# A helical minibinder against a Naasia glutamine amidotransferase

The starting design was a 90-residue minibinder that laid its first two helices against a mostly helical surface of a type 1 glutamine amidotransferase from Naasia. All structures and binding effects here were computed, and would need confirming by experiment.

Target sequence: MDPAPDAPVLIVQHESTVGPGNLTGWLDAQRIPWQLADARASRYPERPWRAIVVLGSEASAYDDTLDWLRAEKAYLQPLVDSGTPVLGLCFGAQLLAVLTGGEVRRAAATIRGWTDVRSEEETLGGRWLSWHGDEILPASSAEVVARSATCVEAFRVGPHLGLQFHPEVTADIVAGWTEEDFGASGLEAEASRVERDTASCLTDATVGAAAIYERFFTRVPVES

Starting binder: MKMKEIFKKQFLKALKKFAIKLYKERKKKVDKKDVNALYFLMHGLLGDVKVTYEEFYKKIEKLAEKAKIESKEEILKEIEEIAEYIEKKK

A model of the two together, with the target as the first chain:
């Protein structure tokens, strides 16, 4: 089933502190309309989408006790199955993995910082921000397209792309997450490391994010 | 703070590099991909800036027309004024 190229992009947000970041600026520059849905409100428009972006969350994609997550899975599953392209970021990639037959588990260690990501796809390789405690076990039918030293960082299933890292972050977002997680006394070294790495990495990562969005939203045929 | 000043300087550096390219290529129409990249970088480094894409694009087009008749030094001054305008709109 063909996507709806003139329809808006749906952006699914779960947390006020985990927003779309630089993504909406990119969409605006391309004149691609978009709508934001609040997953916690469990209210989703019934209309065609050009694509869906699923943002991060503090929740775990395997948590069956959350009514809003159950509703989100029920809404997204038929759209994923019918081929509406989904870009999942962090938790959103973990959710995409679950919806496409993979699994998610607690990682051995929480990762908060800039990570080297290796990929044969030039747009996916580089230094990206990681901020997660769960890891993705994609279905055997998925194509793993990027890895770090510790985990799967990206996978594809049909038109869908899951990214465990955060291409969408802005300077303000990283500052906010750093203050929330490393602002307590005794964590100054961790905060300083993230700040230094952000100063050296964010400009290149922002440019790299645009390349990821270009490839995803303009749908270049995959060579075999 | 220091981080905000670092990113302001990085964005100004990107703007100045673009202004030099725009001046060198002043006989050509401005490349929309360059404008899009700058706009995207503005939001990534500076956060939620209240400058729309259309407003930003119009300022760049105006600068490109000025590049046909003004000196390189004047164009660099104009890009700095655009950077100051963006800063005031945060």
């Amino acid at each position: 089933m063909d996507p709806a190229p003139d329809a808006p992009v749906l952006i699914v947000q779960h947390e006020s502190t985990v927003g779309p970041g630089n993504l909406t600026g990119w969409l605006d520059a391309q004149r691609i309309p978009w709508q934001l849905a609040d997953a916690r409100a469990s209210r989703y428009p019934e209309r065609p989408w050009r694509a869906i972006v699923v943002l991060g969350s503090e929740a775990s994609a395997y948590d069956d006790t959350l009514d809003w997550l159950r509703a989100e899975k029920a809404y997204l599953q038929p759209l994923v199955d019918s081929g509406t392209p989904v870009l999942g970021l962090c938790f959103g990639a973990q959710l995409l993995a679950v919806l496409t037959g993979g699994e998610v588990r607690r990682a051995a260690a929480t990762i908060r910082g800039w990570t080297d990501v290796r990929s044969e796809e030039e747009t996916l390789g580089g230094r990206w921000l990681s901020w997660h405690g769960d890891e993705i076990l994609p279905a055997s039918s998925a194509e793993v397209v990027a890895r770090s030293a510790t985990c799967v960082e990206a996978f594809r299933v049909g038109p869908h792309l899951g990214l465990q890292f955060h291409p969408e972050v802005t300077a303000d977002i990283v500052a906010g997450w750093t203050e929330e997680d490393f602002g307590a006394s005794g964590l100054e070294a961790e905060a300083s490391r993230v700040e230094r790495d952000t100063a050296s990495c964010l400009t290149d990562a922002t440019v790299g994010a645009a390349a990821i969005y270009e490839r995803f939203f303009t749908r270049v045929p995959v060579e075999s | 703070m220091k981080m905000k000043e670092i990113f302001k300087k990085q964005f100004l550096k990107a703007l100045k590099k673009f202004a030099i390219k725009l001046y060198k290529e002043r006989k050509k129409k401005v490349d929309k991909k360059d404008v899009n990249a700058l706009y995207f970088l503005m939001h990534g480094l500076l956060g939620d800036v209240k400058v729309t894409y259309e407003e930003f694009y119009k300022k760049i087009e105006k600068l490109a027309e000025k590049a046909k008749i003004e000196s390189k030094e004047e164009i660099l001054k104009e890009i700095e004024e655009i950077a100051e305008y963006i800063e005031k709109k945060k």

On binder helix 1, M3, I6 and F7 covered a patch formed by target A171, E195, T198, A199 and L202, while Q10 hydrogen-bonded to target T203 and the A199 backbone. On helix 2, F40 sat among target N22, W26, T206, A209, A210 and Y213, L45 met target L202, and G44 made a backbone-to-backbone hydrogen bond with target A171. From helix 3, Y53 reached target A29.

## The rim and the helix 2 backbone

Round 1 tried M3→R + E54→D, a pair predicted to be neutral. On helix 1, the arginine left methionine's place against target E195 and A199 for target A175. On helix 3, the aspartate turned a faint contact with target R31 into a salt bridge. The exchange brought no net gain, so the starting design remained the template, the best design so far and the base for the next mutations.

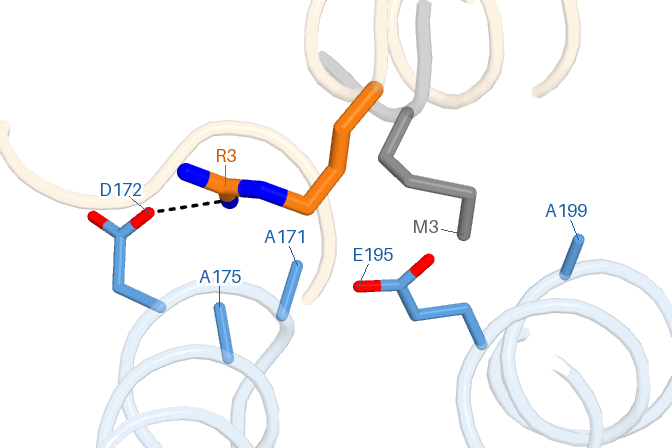
M3→R near target A171, A175, E195 and A199, with the old side chain gray, the new one orange and target residues blue. Dashes in these pictures mark polar contacts in a single prediction; some don't hold up in repeat predictions, and the text doesn't count them.

In round 2, G44→Y was predicted to be strongly deleterious. Glycine had let the helix 2 backbone bond directly to target A171, whereas the tyrosine variant could not be placed reliably. So close an approach probably left no room for an aromatic ring.

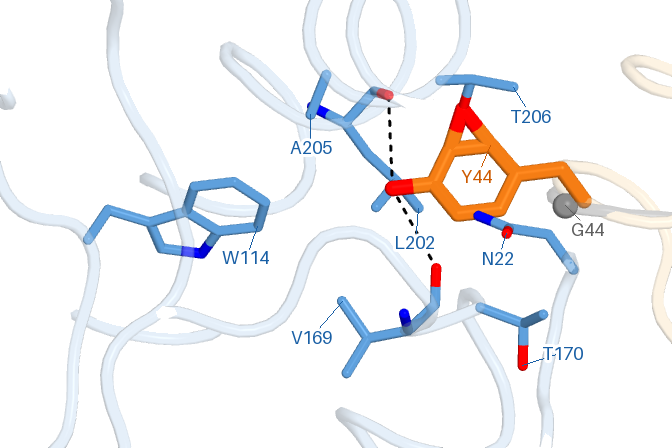
G44→Y among target N22, W114, V169, T170 and L202.

H43→S + E54→A underperformed in silico in round 3. Binder H43 had only grazed target T170, and serine stayed marginal near target N22, G25 and T170. Alanine gave up the faint contact with target R31, and binder L41 lost target T203. The cost could not be assigned to either mutation alone.

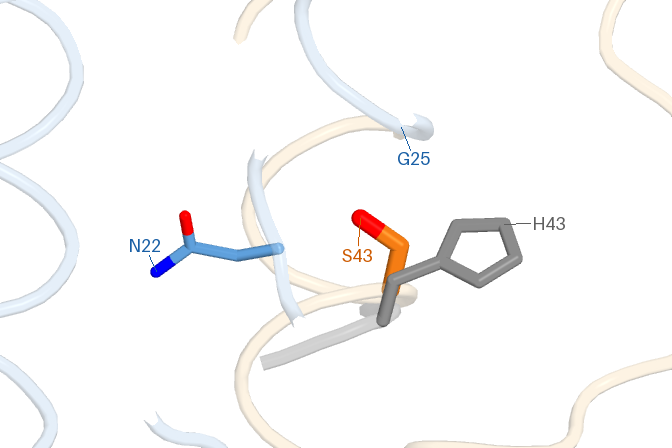
H43→S beside target N22 and G25.

Round 4, D48→H, made no appreciable predicted difference. Both residues merely brushed target D172 from the loop after helix 2, perhaps too lightly for charge to matter. Elsewhere, binder H43 gained target G25 while binder L41 lost target T203.

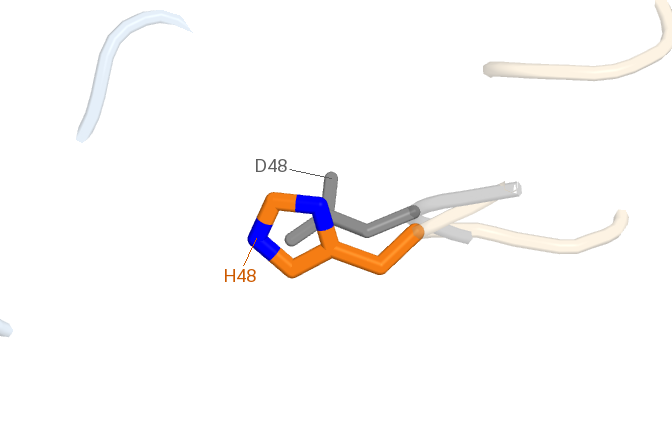
D48→H, with no target residue close enough to show.

## Hydrophobic contacts and helix 3

Round 5 introduced F7→M, which came out neutral in silico. Methionine kept the helix 1 contacts with target A171, A199 and L202 but dropped T198. Binder M3 picked up target A171 and A175, and binder K4 formed a salt bridge with target D172, while binder L41 slipped from target T203.

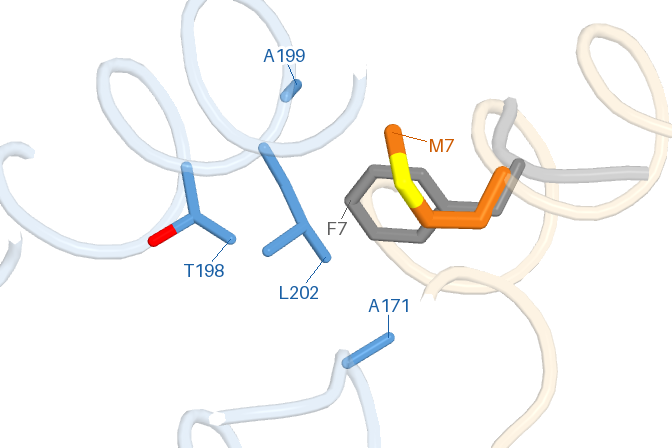
F7→M against target A171, T198, A199 and L202.

K68→M, in round 6, was predicted to be deleterious. Neither residue at this helix 3 position made steady contact with the target, so the interface offered no explanation.

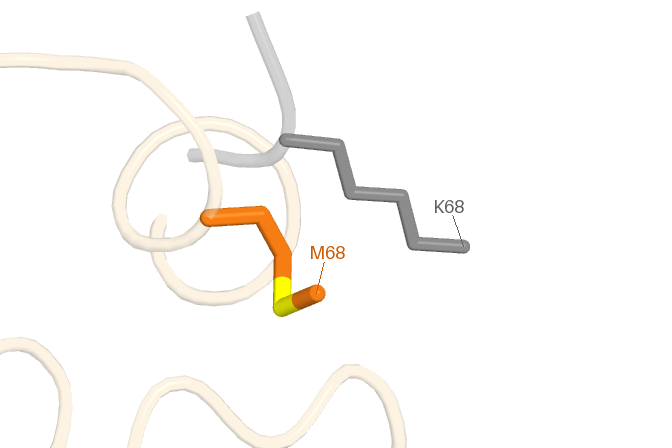
K68→M, with no target residue within drawing range.

With L45→T, round 7 underperformed the template in silico. Leucine had rested against target L202, but threonine only skimmed target A171, L202, T203 and T206. Binder K4 gained its bridge to target D172, yet binder M3, Q10 and L41 lost target E195, the A199 backbone and T206, respectively. The short, β-branched side chain may have reached too little of the target to replace the leucine contact.

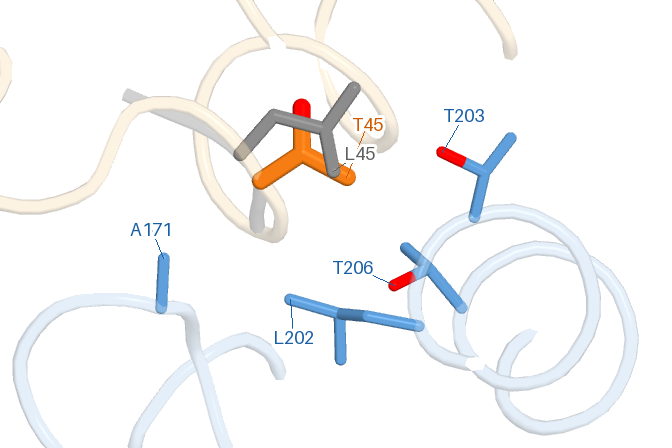
L45→T facing target A171, L202, T203 and T206.

For Y53→L in round 8, the prediction was neutral. Leucine lay against target A29 as tyrosine had, suggesting that this helix 3 contact needed neither the ring nor its hydroxyl.

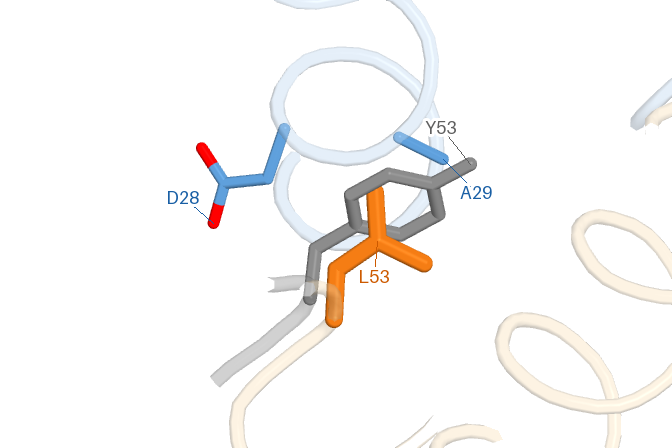
Y53→L next to target D28 and A29.

Round 9 tested F7→L, which outperformed the template in silico by a wide margin. Leucine held target A171, A199 and L202 and released T198. Binder M3 gained target A175, and binder K4 settled against target D172 with a salt bridge. Methionine had produced much the same contacts without benefit, so these alone did not explain the gain. Possibly leucine, smaller than phenylalanine and less flexible than methionine, fitted the nonpolar patch better. This variant became the template.

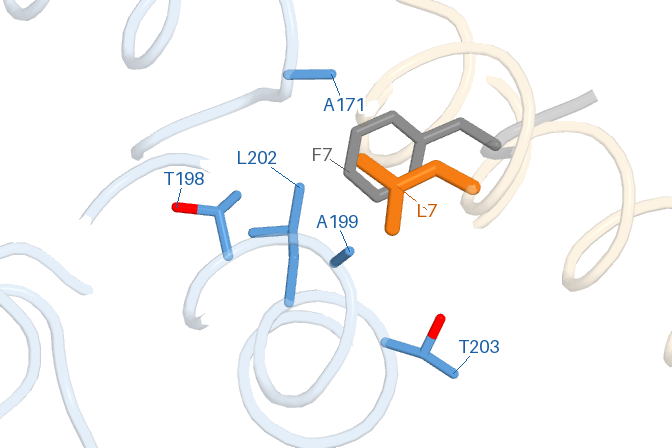
F7→L against target A171, T198, A199, L202 and T203.

## Around target W26 and T203

In round 10, L7→K + F40→Y was predicted to be highly deleterious. Lysine kept target A171 but traded A199 and L202 for a salt bridge with target D172. Tyrosine retained phenylalanine's neighbours and added hydrogen bonds to target N22 and the T206 backbone. Binder Y39 moved from target G25 to A29, and binder M3 and K4 lost some packing. Placing a charge at the nonpolar helix 1 patch was a plausible cause, though neither mutation was tested alone.

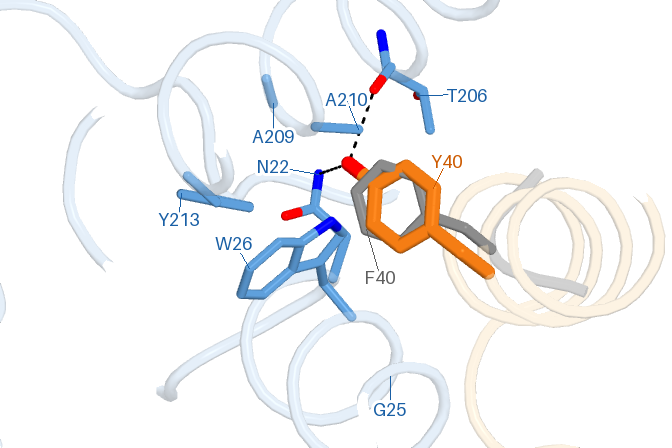
F40→Y among target N22, W26, T206, A210 and Y213.

Round 11 combined F40→V + L45→N and was predicted to be beneficial. Phenylalanine had touched target N22, W26, T206, A210 and Y213, of which valine kept only W26. Asparagine replaced leucine's packing against target L202 and T203 with a hydrogen bond to T203. Its amide may have supplied an anchor that threonine had not, but the credit belonged to the pair. Both mutations joined F7→L in the template.

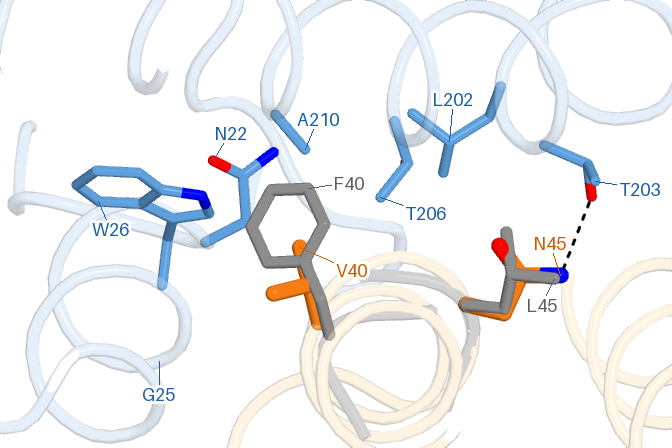
F40→V + L45→N with target N22, W26, L202, T203 and T206.

## The supporting scaffold and the helix 2 face

I20→E + Y23→Q underperformed severely in silico in round 12. Neither original helix 1 residue had steady target contact, yet the variant had no dependable binding position. Swapping largely hydrophobic side chains for polar ones may have disturbed the binder's own fold.

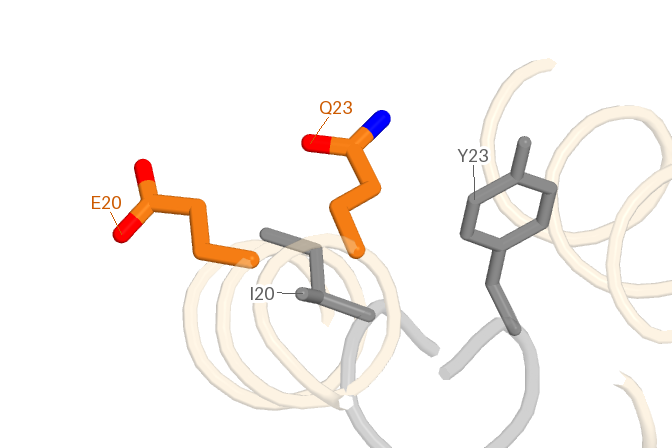
I20→E + Y23→Q laid onto the template's pose, with no target residue near enough to draw.

Round 13 brought N36→F + G44→V, with a strongly deleterious predicted effect. Phenylalanine met target A29 as asparagine had. Valine pressed against target T170 in place of glycine's backbone bond to target A171. The binder shifted, its M3 losing target A175 and its H43 losing target G25. Together with round 2, this suggested little room for a side chain at binder position 44, although N36→F could have contributed.

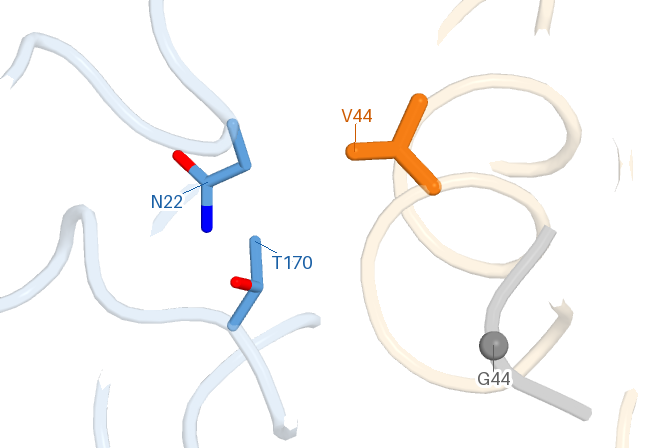
G44→V near target N22 and T170, with the old binder laid onto the new pose.

In round 14, K9→E + L76→H performed on a par with the template in silico. These positions, on helices 1 and 4, had no steady target contact before or after. Binder Y53 lost target D28 at no evident cost.

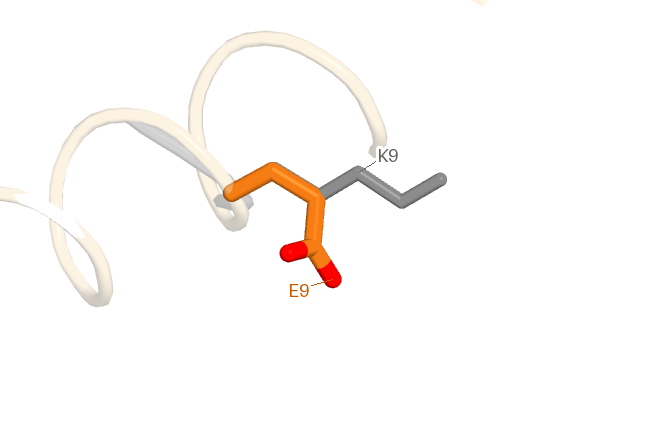
K9→E, with no target residue close enough to appear.

## Polar contacts at target T203 and D172

Q10→E + A83→V was predicted to be neutral in round 15. Glutamate kept the hydrogen bond to target T203 but lost the one to the A199 backbone, as expected without glutamine's amide donor. Position 83, on helix 4, stayed off the interface. Target A171 exchanged binder L7 for K4, and binder K90 gained a salt bridge with target D172.

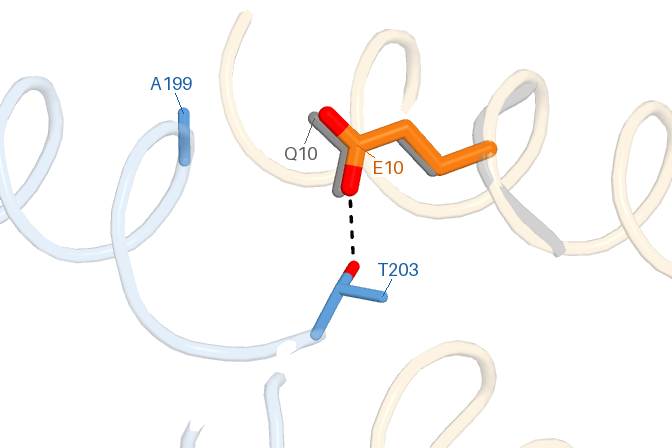
Q10→E beside target A199 and T203.

Round 16, K4→V + E54→N, left the prediction essentially unchanged. Valine gave up the salt bridge to target D172, binder M3 lost target A171, and binder position 54 had no steady contact either way. The bridge therefore seemed dispensable.

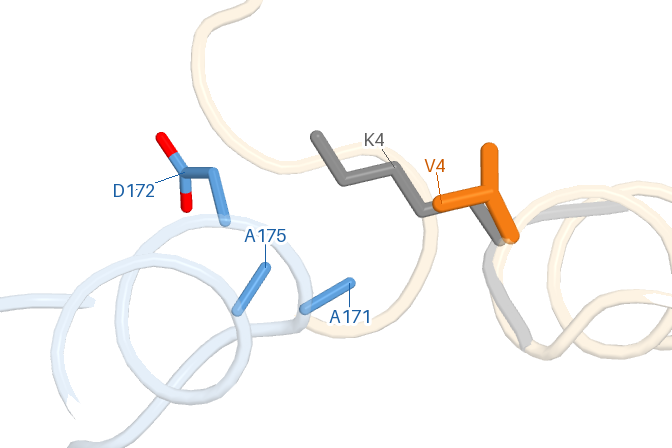
K4→V near target A171, D172 and A175.

In round 17, D48→N was neutral in silico. Asparagine preserved the loop's backbone hydrogen bond to target D172 and removed a close pairing of negative charges. That repulsion had apparently cost little.

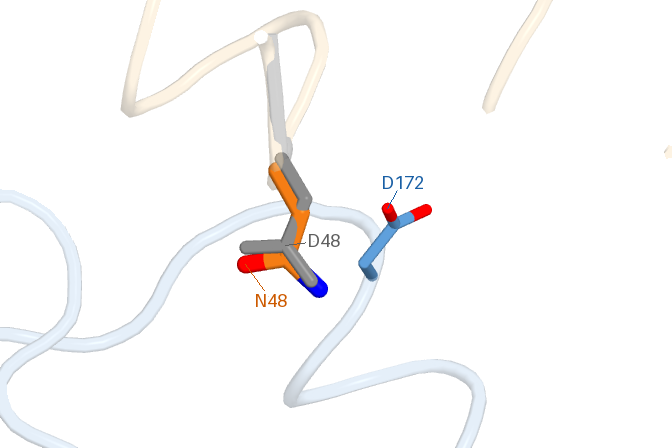
D48→N next to target D172.

## The interface as a whole

The best design was the round 11 template, carrying F7→L + F40→V + L45→N. It far outperformed the starting design in silico, and its interface was modelled with confidence.

Final binder: MKMKEILKKQFLKALKKFAIKLYKERKKKVDKKDVNALYVLMHGNLGDVKVTYEEFYKKIEKLAEKAKIESKEEILKEIEEIAEYIEKKK

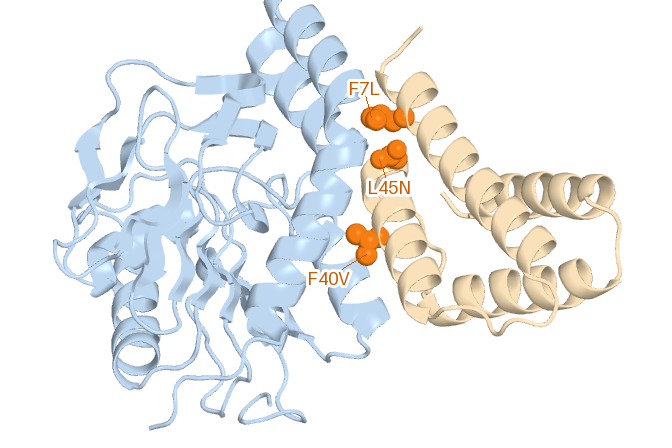
The final complex, with the target pale blue, the binder pale orange and the side chains from F7→L + F40→V + L45→N as orange spheres.

The predictions favored a nonpolar helix 1 face over target A171, A199 and L202, with leucine at binder position 7 as the only mutation to bring a gain on its own. Binder M3 and I6 flanked it, and position 10 bonded to target T203 as either glutamine or glutamate. On helix 2 they favored glycine at 44 for the backbone bond to target A171 and, as a pair, valine at 40 against target W26 with asparagine at 45 bonded to target T203.

Binder positions 4, 48 and 53 tolerated the replacements tried, and added salt bridges gave no reliable predicted benefit. The predictions argued against a larger residue at 44, threonine at 45 and, for unclear reasons, methionine at 68. On evidence from paired mutations, they also disfavored lysine at 7 with tyrosine at 40, and polar replacements of binder I20 and Y23, even though those two lay outside the interface.